Nanobody variants against a Methylosinus DUF3572 protein

The nanobody covered a helical face of the DUF3572 domain-containing protein from Methylosinus, a largely hydrophobic surface with an arginine and a pair of serines as polar footholds. All structures and binding outcomes here were computed, not measured.

Target sequence: MKIDEMKIEKTRHRLGGEKRAAAPSKSDARSIALRSLVFLAADDDRMGRFLALTGVDPGDIRALMGEEGFQIALLAHICGDEPLLIDFASGENISPESVVAALAALSGPIMD

Starting nanobody: QLQLVESGGGLVQPGGSLRLSCEASGFSLSGGLTAWYRQAPGKQRELVAFILGPSWIYYADSVKGRFTISRDNAKNTVYLQMNSLRPEDTAIYYCAKTDFGDDLGLLSYWGKGTPVTVSS

Predicted structure:
């Protein structure tokens, strides 16, 4: 077995992890999360479903906007619903993978 | 120059009505979150109502059914129609905008407030 094959395998793993190198900063990820809130709010059914599934009190939304847990909840909700994810990403002119990467950036280190 | 200016406050008798206006200069009220807060003497500032994005609206329980928030994008103005006013509605009313900045994710702007007194 050649070193080149093992190097290619490690390079391929790094290139898979290099999609993460194109991932947003935490600051960019927070911005994406907050824009997703506005996206949900544009449709009463989408917003209502989010609030019902997360248990978020509508009266707390403004106070929660700065909270990382709320930002994670927004992106997790969207990423867990593929049609919703595609529509959000399309409206923001970004890839669905970028939205998933934003969730990962807020949720802490990527393990494997 | 970024500015929010509230107007329309005044003295009114119980059961009366007032319409507050919040006009923005230097930025749009058509996105993000625009809220009305109030602060009564000796009390903490409390949320009254907000409009989020194009049309999603929240009201505090204490004003639900009596107050209506709306936005006129052409005038870059948010309104608070206050009906069936009660003495406990007496406060300084503040308009606030929470905007979604690119790098920081969240910026807030506040007006100076407009006083409302509900008294016989």
């Amino acid at each position: 077995m050649k070193i080149d094959e093992m190097k290619i395998e490690k390079t391929r793993h790094r290139l898979g992890g290099e999609k993460r190198a194109a991932a947003p900063s935490k600051s960019d990820a927070r911005s994406i999360a907050l824009r997703s809130l506005v996206f949900l709010a544009a449709d009463d059914d989408r917003m209502g479903r989010f609030l019902a599934l997360t248990g978020v009190d509508p009266g707390d939304i403004r106070a929660l906007m700065g909270e990382e847990g709320f930002q994670i909840a927004l992106l997790a909700h969207i990423c867990g619903d593929e049609p919703l994810l595609i529509d959000f990403a399309s409206g923001e002119n970004i890839s669905p993978e970028s939205v998933v990467a934003a969730l990962a950036a807020l949720s802490g280190p990527i393990m494997d | 120059q970024l500015q929010l200016v509230e107007s329309g406050g005044g003295l009114v008798q119980p059961g009366g009505s007032l319409r507050l206006s919040c006009e923005a200069s230097g930025f749009s009220l058509s996105g993000g979150l625009t809220a009305w807060y109030r602060q009564a003497p000796g009390k903490q500032r409390e949320l009254v109502a907000f409009i989020l994005g194009p049309s999603w609206i929240y009201y505090a329980d204490s004003v639900k059914g009596r107050f209506t928030i709306s936005r006129d994008n052409a005038k870059n103005t948010v309104y608070l129609q206050m009906n069936s006013l009660r003495p406990e509605d007496t406060a300084i009313y503040y308009c606030a905008k929470t905007d979604f900045g690119d790098d920081l994710g969240l910026l807030s702007y506040w007006g100076k407030g407009t006083p409302v007194t509900v008294s016989s």

Numbering ran sequentially along each chain, without an antibody scheme. The binder's CDR2 lay over target L37, A41, A42, M47, L51, P58, G59 and I61, while CDR3 reached target S27, L34, V38, R62, M65 and G66. Each variant was made from the current lead, initially the starting nanobody, and compared with it.

The first variant was W56->K/Y58->I/T98->W. Binder W56 had rested against target A41, M47, L51, P58 and I61, and Y58 against target P58 and G59, while T98 hydrogen-bonded to target R62 and touched M65. The model indicated a much weaker interface. No reliable pose emerged, but a charge in the hydrophobic patch and crowding near target R62 were plausible causes.

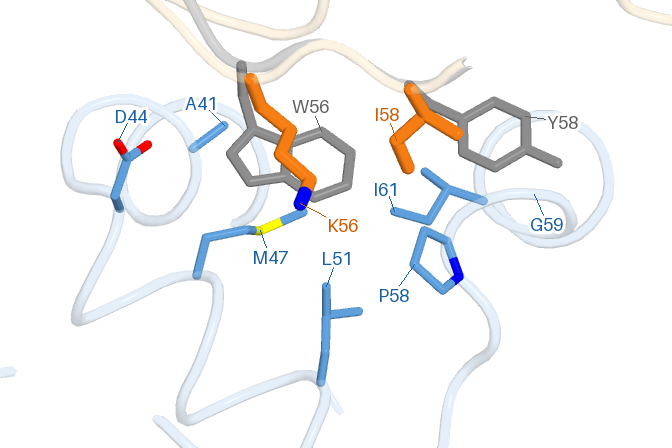
W56->K/Y58->I on the earlier pose near target A41, M47 and P58, with old side chains gray, new ones orange and target residues blue. Here and below, any dashes link polar atoms that lie close in one sampled model; a bond that most other predictions lack is treated as absent in the text.

Y58->G/S108->T replaced the ring over target P58 and G59 and a serine hydrogen-bonded to target R62. Relative to the current lead, the predicted association weakened. The binder could not be placed with confidence, though glycine would presumably leave the proline uncovered.

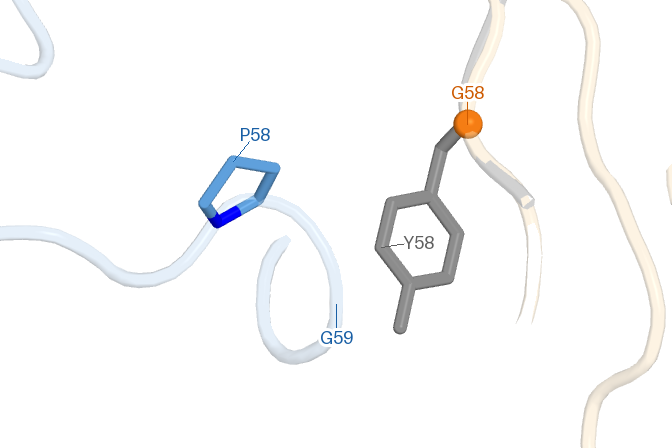
Y58->G on the earlier pose, beside target P58 and G59.

Y58->M changed only that tyrosine over target P58 and G59. For this binder, it was predicted to hinder binding. The pose was again uncertain, but a flat ring probably suited the proline-glycine surface better than a flexible chain.

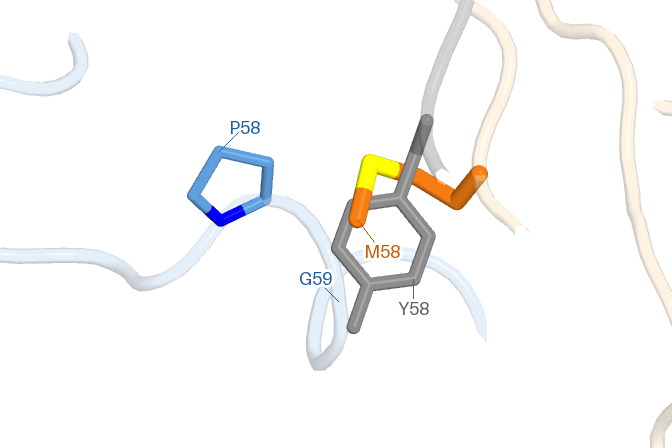
Y58->M beside target P58 and G59.

Next came L52->F/A96->E/D102->H. Binder L52 had contacted target L37 and A41, A96 had grazed target R62, and D102 target S27, D28 and S31. The calculation suggested a worse binder. F52 added target V38 and M65, E96 formed a salt bridge with target R62, and H102 stayed peripheral. Binder F50 lost target I61, so the larger ring may have disturbed neighboring packing.

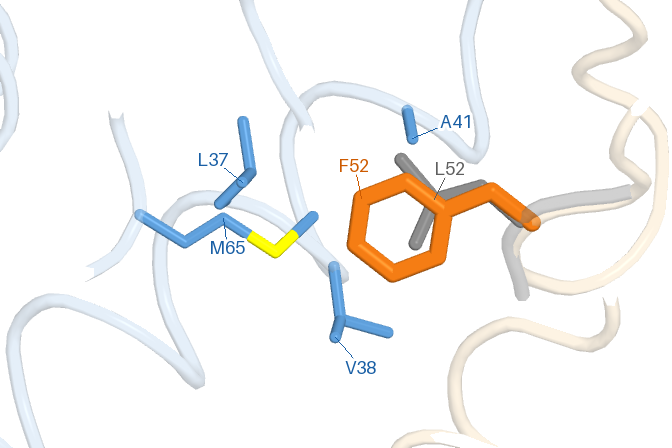
L52->F on the new pose, among target L37, V38, A41 and M65.

P54->R/W56->F altered the proline against target A42 and the tryptophan in the patch around target M47. In predicted binding, this was a step backward. With no dependable pose, a smaller ring and a less rigid loop both remained possible explanations.

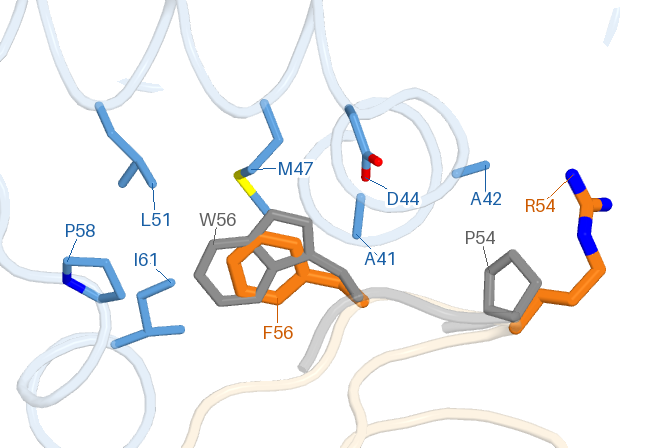
P54->R/W56->F near target A41, A42, M47 and L51.

L33->Q/T98->M replaced two residues touching target R62 and M65, the threonine also hydrogen-bonding to the arginine. The modelled interface weakened greatly. No clear pose resulted; added polarity at position 33 or the missing hydroxyl at 98 may have contributed.

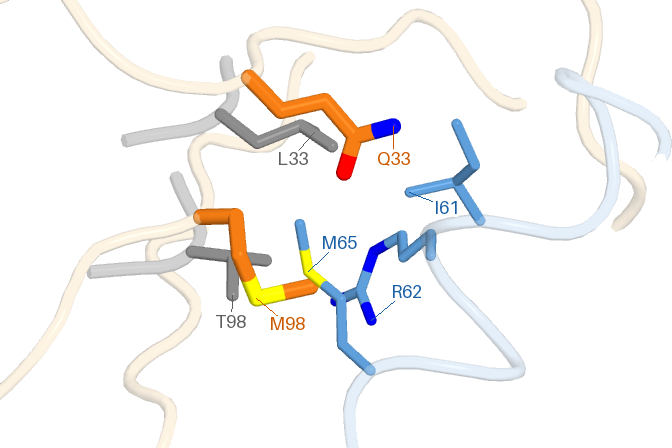
L33->Q/T98->M near target I61, R62 and M65.

In Y58->T/F100->L/L106->F, the tyrosine had covered target P58 and G59, F100 target L34, V38 and M65, and L106 target L34, M65 and G66. The computed association fell far below the current lead's. The pose was unresolved, and although losing the tyrosine fitted earlier results, no replacement could be singled out.

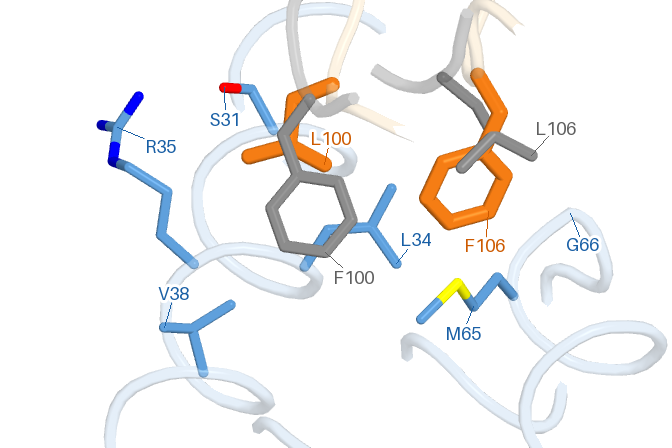
F100->L/L106->F on the earlier pose, near target L34, V38 and M65.

F100->I/G101->L exchanged the ring on target L34, V38 and M65 and a glycine skimming target S31. The pair was predicted to help binding and became the current lead. I100 kept target L34 and M65, L101 remained marginal, and binder D102 gained a hydrogen bond to target S31 and a salt bridge with R35. The loop may have settled into a better position for polar contacts.

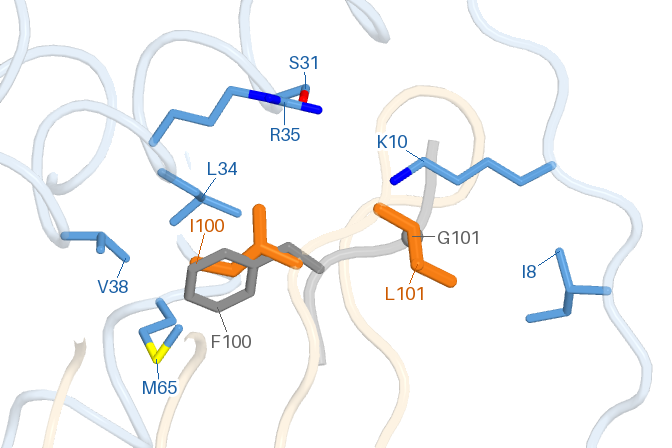
F100->I/G101->L on the new pose, near target S31, L34, R35 and M65.

L104->G removed a side chain that had only brushed target S27. The prediction was a far worse binder. No trustworthy pose emerged, and so slight an original contact did not explain the loss.

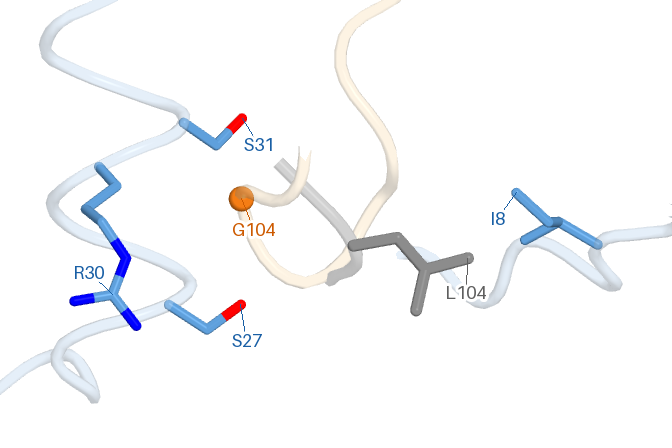
L104->G on the earlier pose, near target S27, R30 and S31.

S30->G/T98->L/S108->D changed a serine with no steady target contact and two hydrogen-bond partners of target R62. In computed binding it was an improvement, and it became the current lead. G30 stayed uninvolved, L98 lay against target M65, and D108 formed a salt bridge with target R62. Binder I100 traded target M65 for S31. Charge pairing was a likely benefit, though it was not tested alone.

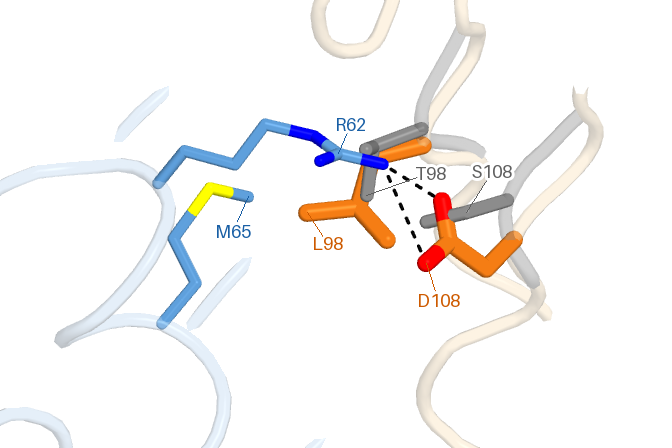
T98->L/S108->D beside target R62 and M65.

I100->H replaced the isoleucine now against target S31 and L34. According to the model, the interface weakened sharply. The pose was uncertain, but polar histidine probably suited the hydrophobic surface around target L34 poorly.

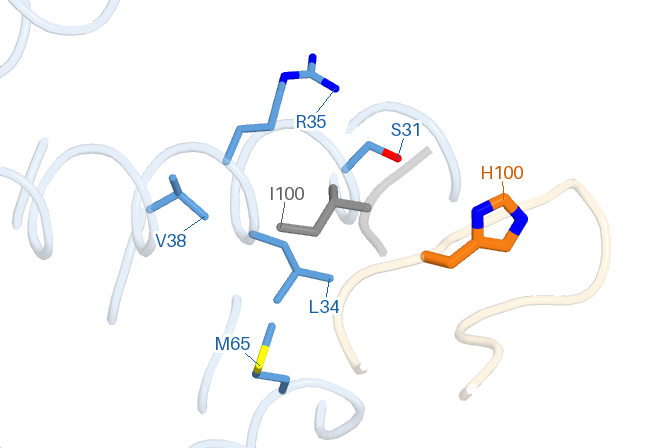
I100->H on the earlier pose, near target S31, L34 and M65.

L104->G was then made in the newer background, where the leucine still grazed target S27. The predicted association strengthened, making this the current lead. G104 lightly touched target S27, R30, S31 and L34; binder I100 regained target M65 in place of S31, and binder W56 lost target I61. Glycine may have let the loop approach the helix, but its effect apparently depended on the intervening replacements, in a way the contacts did not explain.

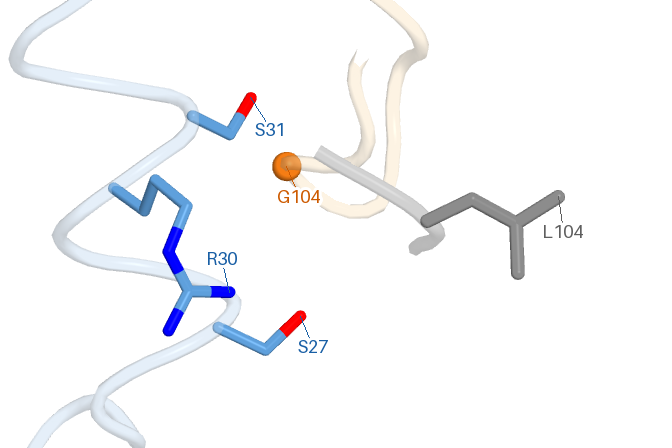
L104->G on the new pose, beside target S27, R30 and S31.

L52->I/D103->N/G104->Y changed the leucine on target L37 and A41, an aspartate with a backbone hydrogen bond to target S27, and the glycine skirting that helix. The set was expected to hinder binding severely. I52 exchanged target L37 for V38, N103 kept the bond, and Y104 brushed only target S27. Altered branching, lost charge or added bulk could each have mattered.

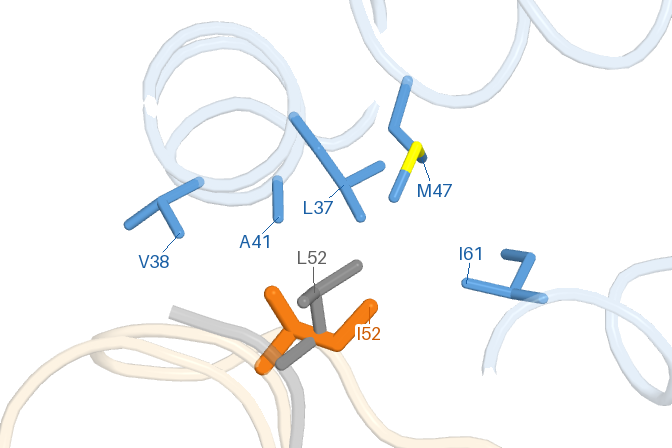
L52->I on the new pose, among target L37, V38 and A41.

L101->N/L106->T replaced one leucine marginally touching target S31 and another resting on target L34 and M65. This was computed to be a poorer binder. N101 stayed marginal, T106 merely grazed target L34, and binder L47 lost target G59. Reduced hydrophobic cover at position 106 seemed the likeliest cause.

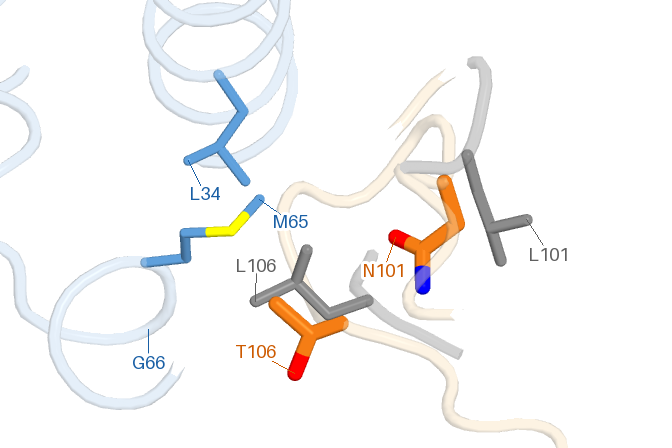
L101->N/L106->T with target L34, M65 and G66.

F50->L/G104->D altered the ring on target P58 and I61 and the glycine near target S27, R30, S31 and L34. Predicted binding took a step back from the current lead. L50 just reached target P58, and D104 just reached target S27, suggesting a looser fit at both sites, although binder W56 regained target I61.

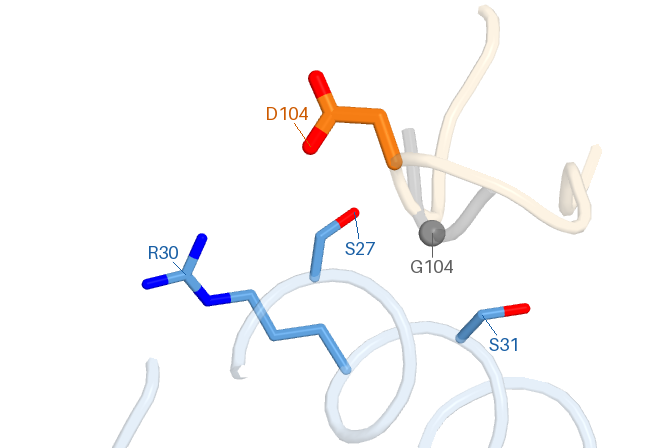
G104->D beside target S27, R30 and S31.

F50->Y/L101->G changed that same ring on target P58 and I61 and the leucine near target S31. The model left interface strength about the same, and the current lead was kept. Y50 hydrogen-bonded to the backbone of target P58, while binder W56 lost that proline and binder D102 lost its backbone bond to target S31. Gains and losses may have cancelled.

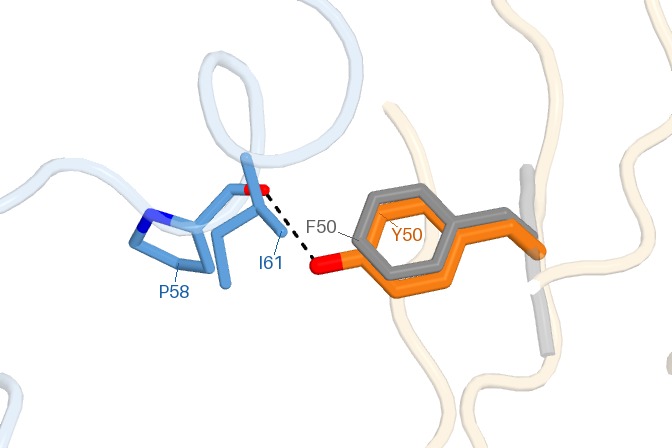
F50->Y beside target P58 and I61.

In G53->F/L98->G/L106->Y, the glycine had skimmed target V38, L98 had contacted target R62 and M65, and L106 target L34 and M65. The predicted association was far weaker than the current lead's. F53 made only glancing contacts and Y106 kept both partners, but G98 scarcely reached target M65 and binder I100 lost it. Uncovering that methionine may have been costly.

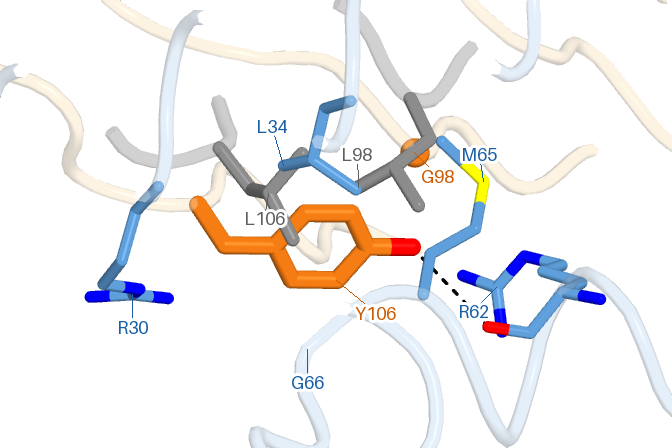
L98->G/L106->Y near target L34, R62 and M65.

L98->T put the starting threonine in place of the leucine against target R62 and M65. It was predicted to help binding and was carried forward. T98 hydrogen-bonded to target R62, which gained packing from binder L106 and lost it from binder Y37. A small hydroxyl side chain apparently suited the arginine, suggesting that the earlier gain from S30->G/T98->L/S108->D came from its other replacements.

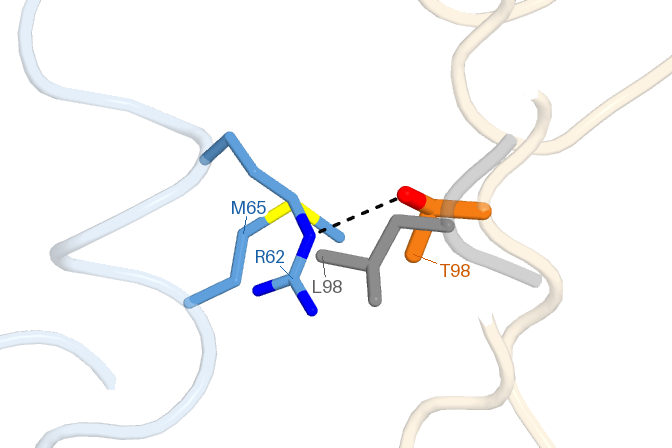
L98->T beside target R62 and M65.

The best design overall carried S30->G/F100->I/G101->L/L104->G/S108->D. It had a confidently modelled interface and ranked far above the start in predicted binding.

Final nanobody: QLQLVESGGGLVQPGGSLRLSCEASGFSLGGGLTAWYRQAPGKQRELVAFILGPSWIYYADSVKGRFTISRDNAKNTVYLQMNSLRPEDTAIYYCAKTDILDDGGLLDYWGKGTPVTVSS

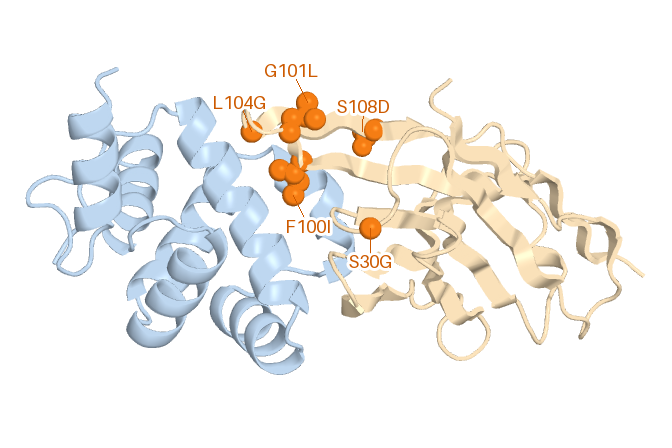
The final complex, with the target pale blue, the binder pale orange and side chains differing from the start as orange spheres.

The predictions favored aromatic residues at binder positions 50, 56 and 58, with leucine at 52, over the target's hydrophobic patch around A41, P58 and I61. They favored aliphatic I100 and L106 against target L34 and M65, and a hydroxyl at 98 with, probably, a carboxylate at 108 beside target R62. Binder D102 and D103 added backbone hydrogen bonds to the target's serines, while glycine at 104 was favored only in the later background. Variants that shrank the CDR2 aromatics, put polar side chains at 33, 100 or 106, or placed tryptophan, methionine or glycine at 98 were disfavored, though most of those replacements were tested only in combination.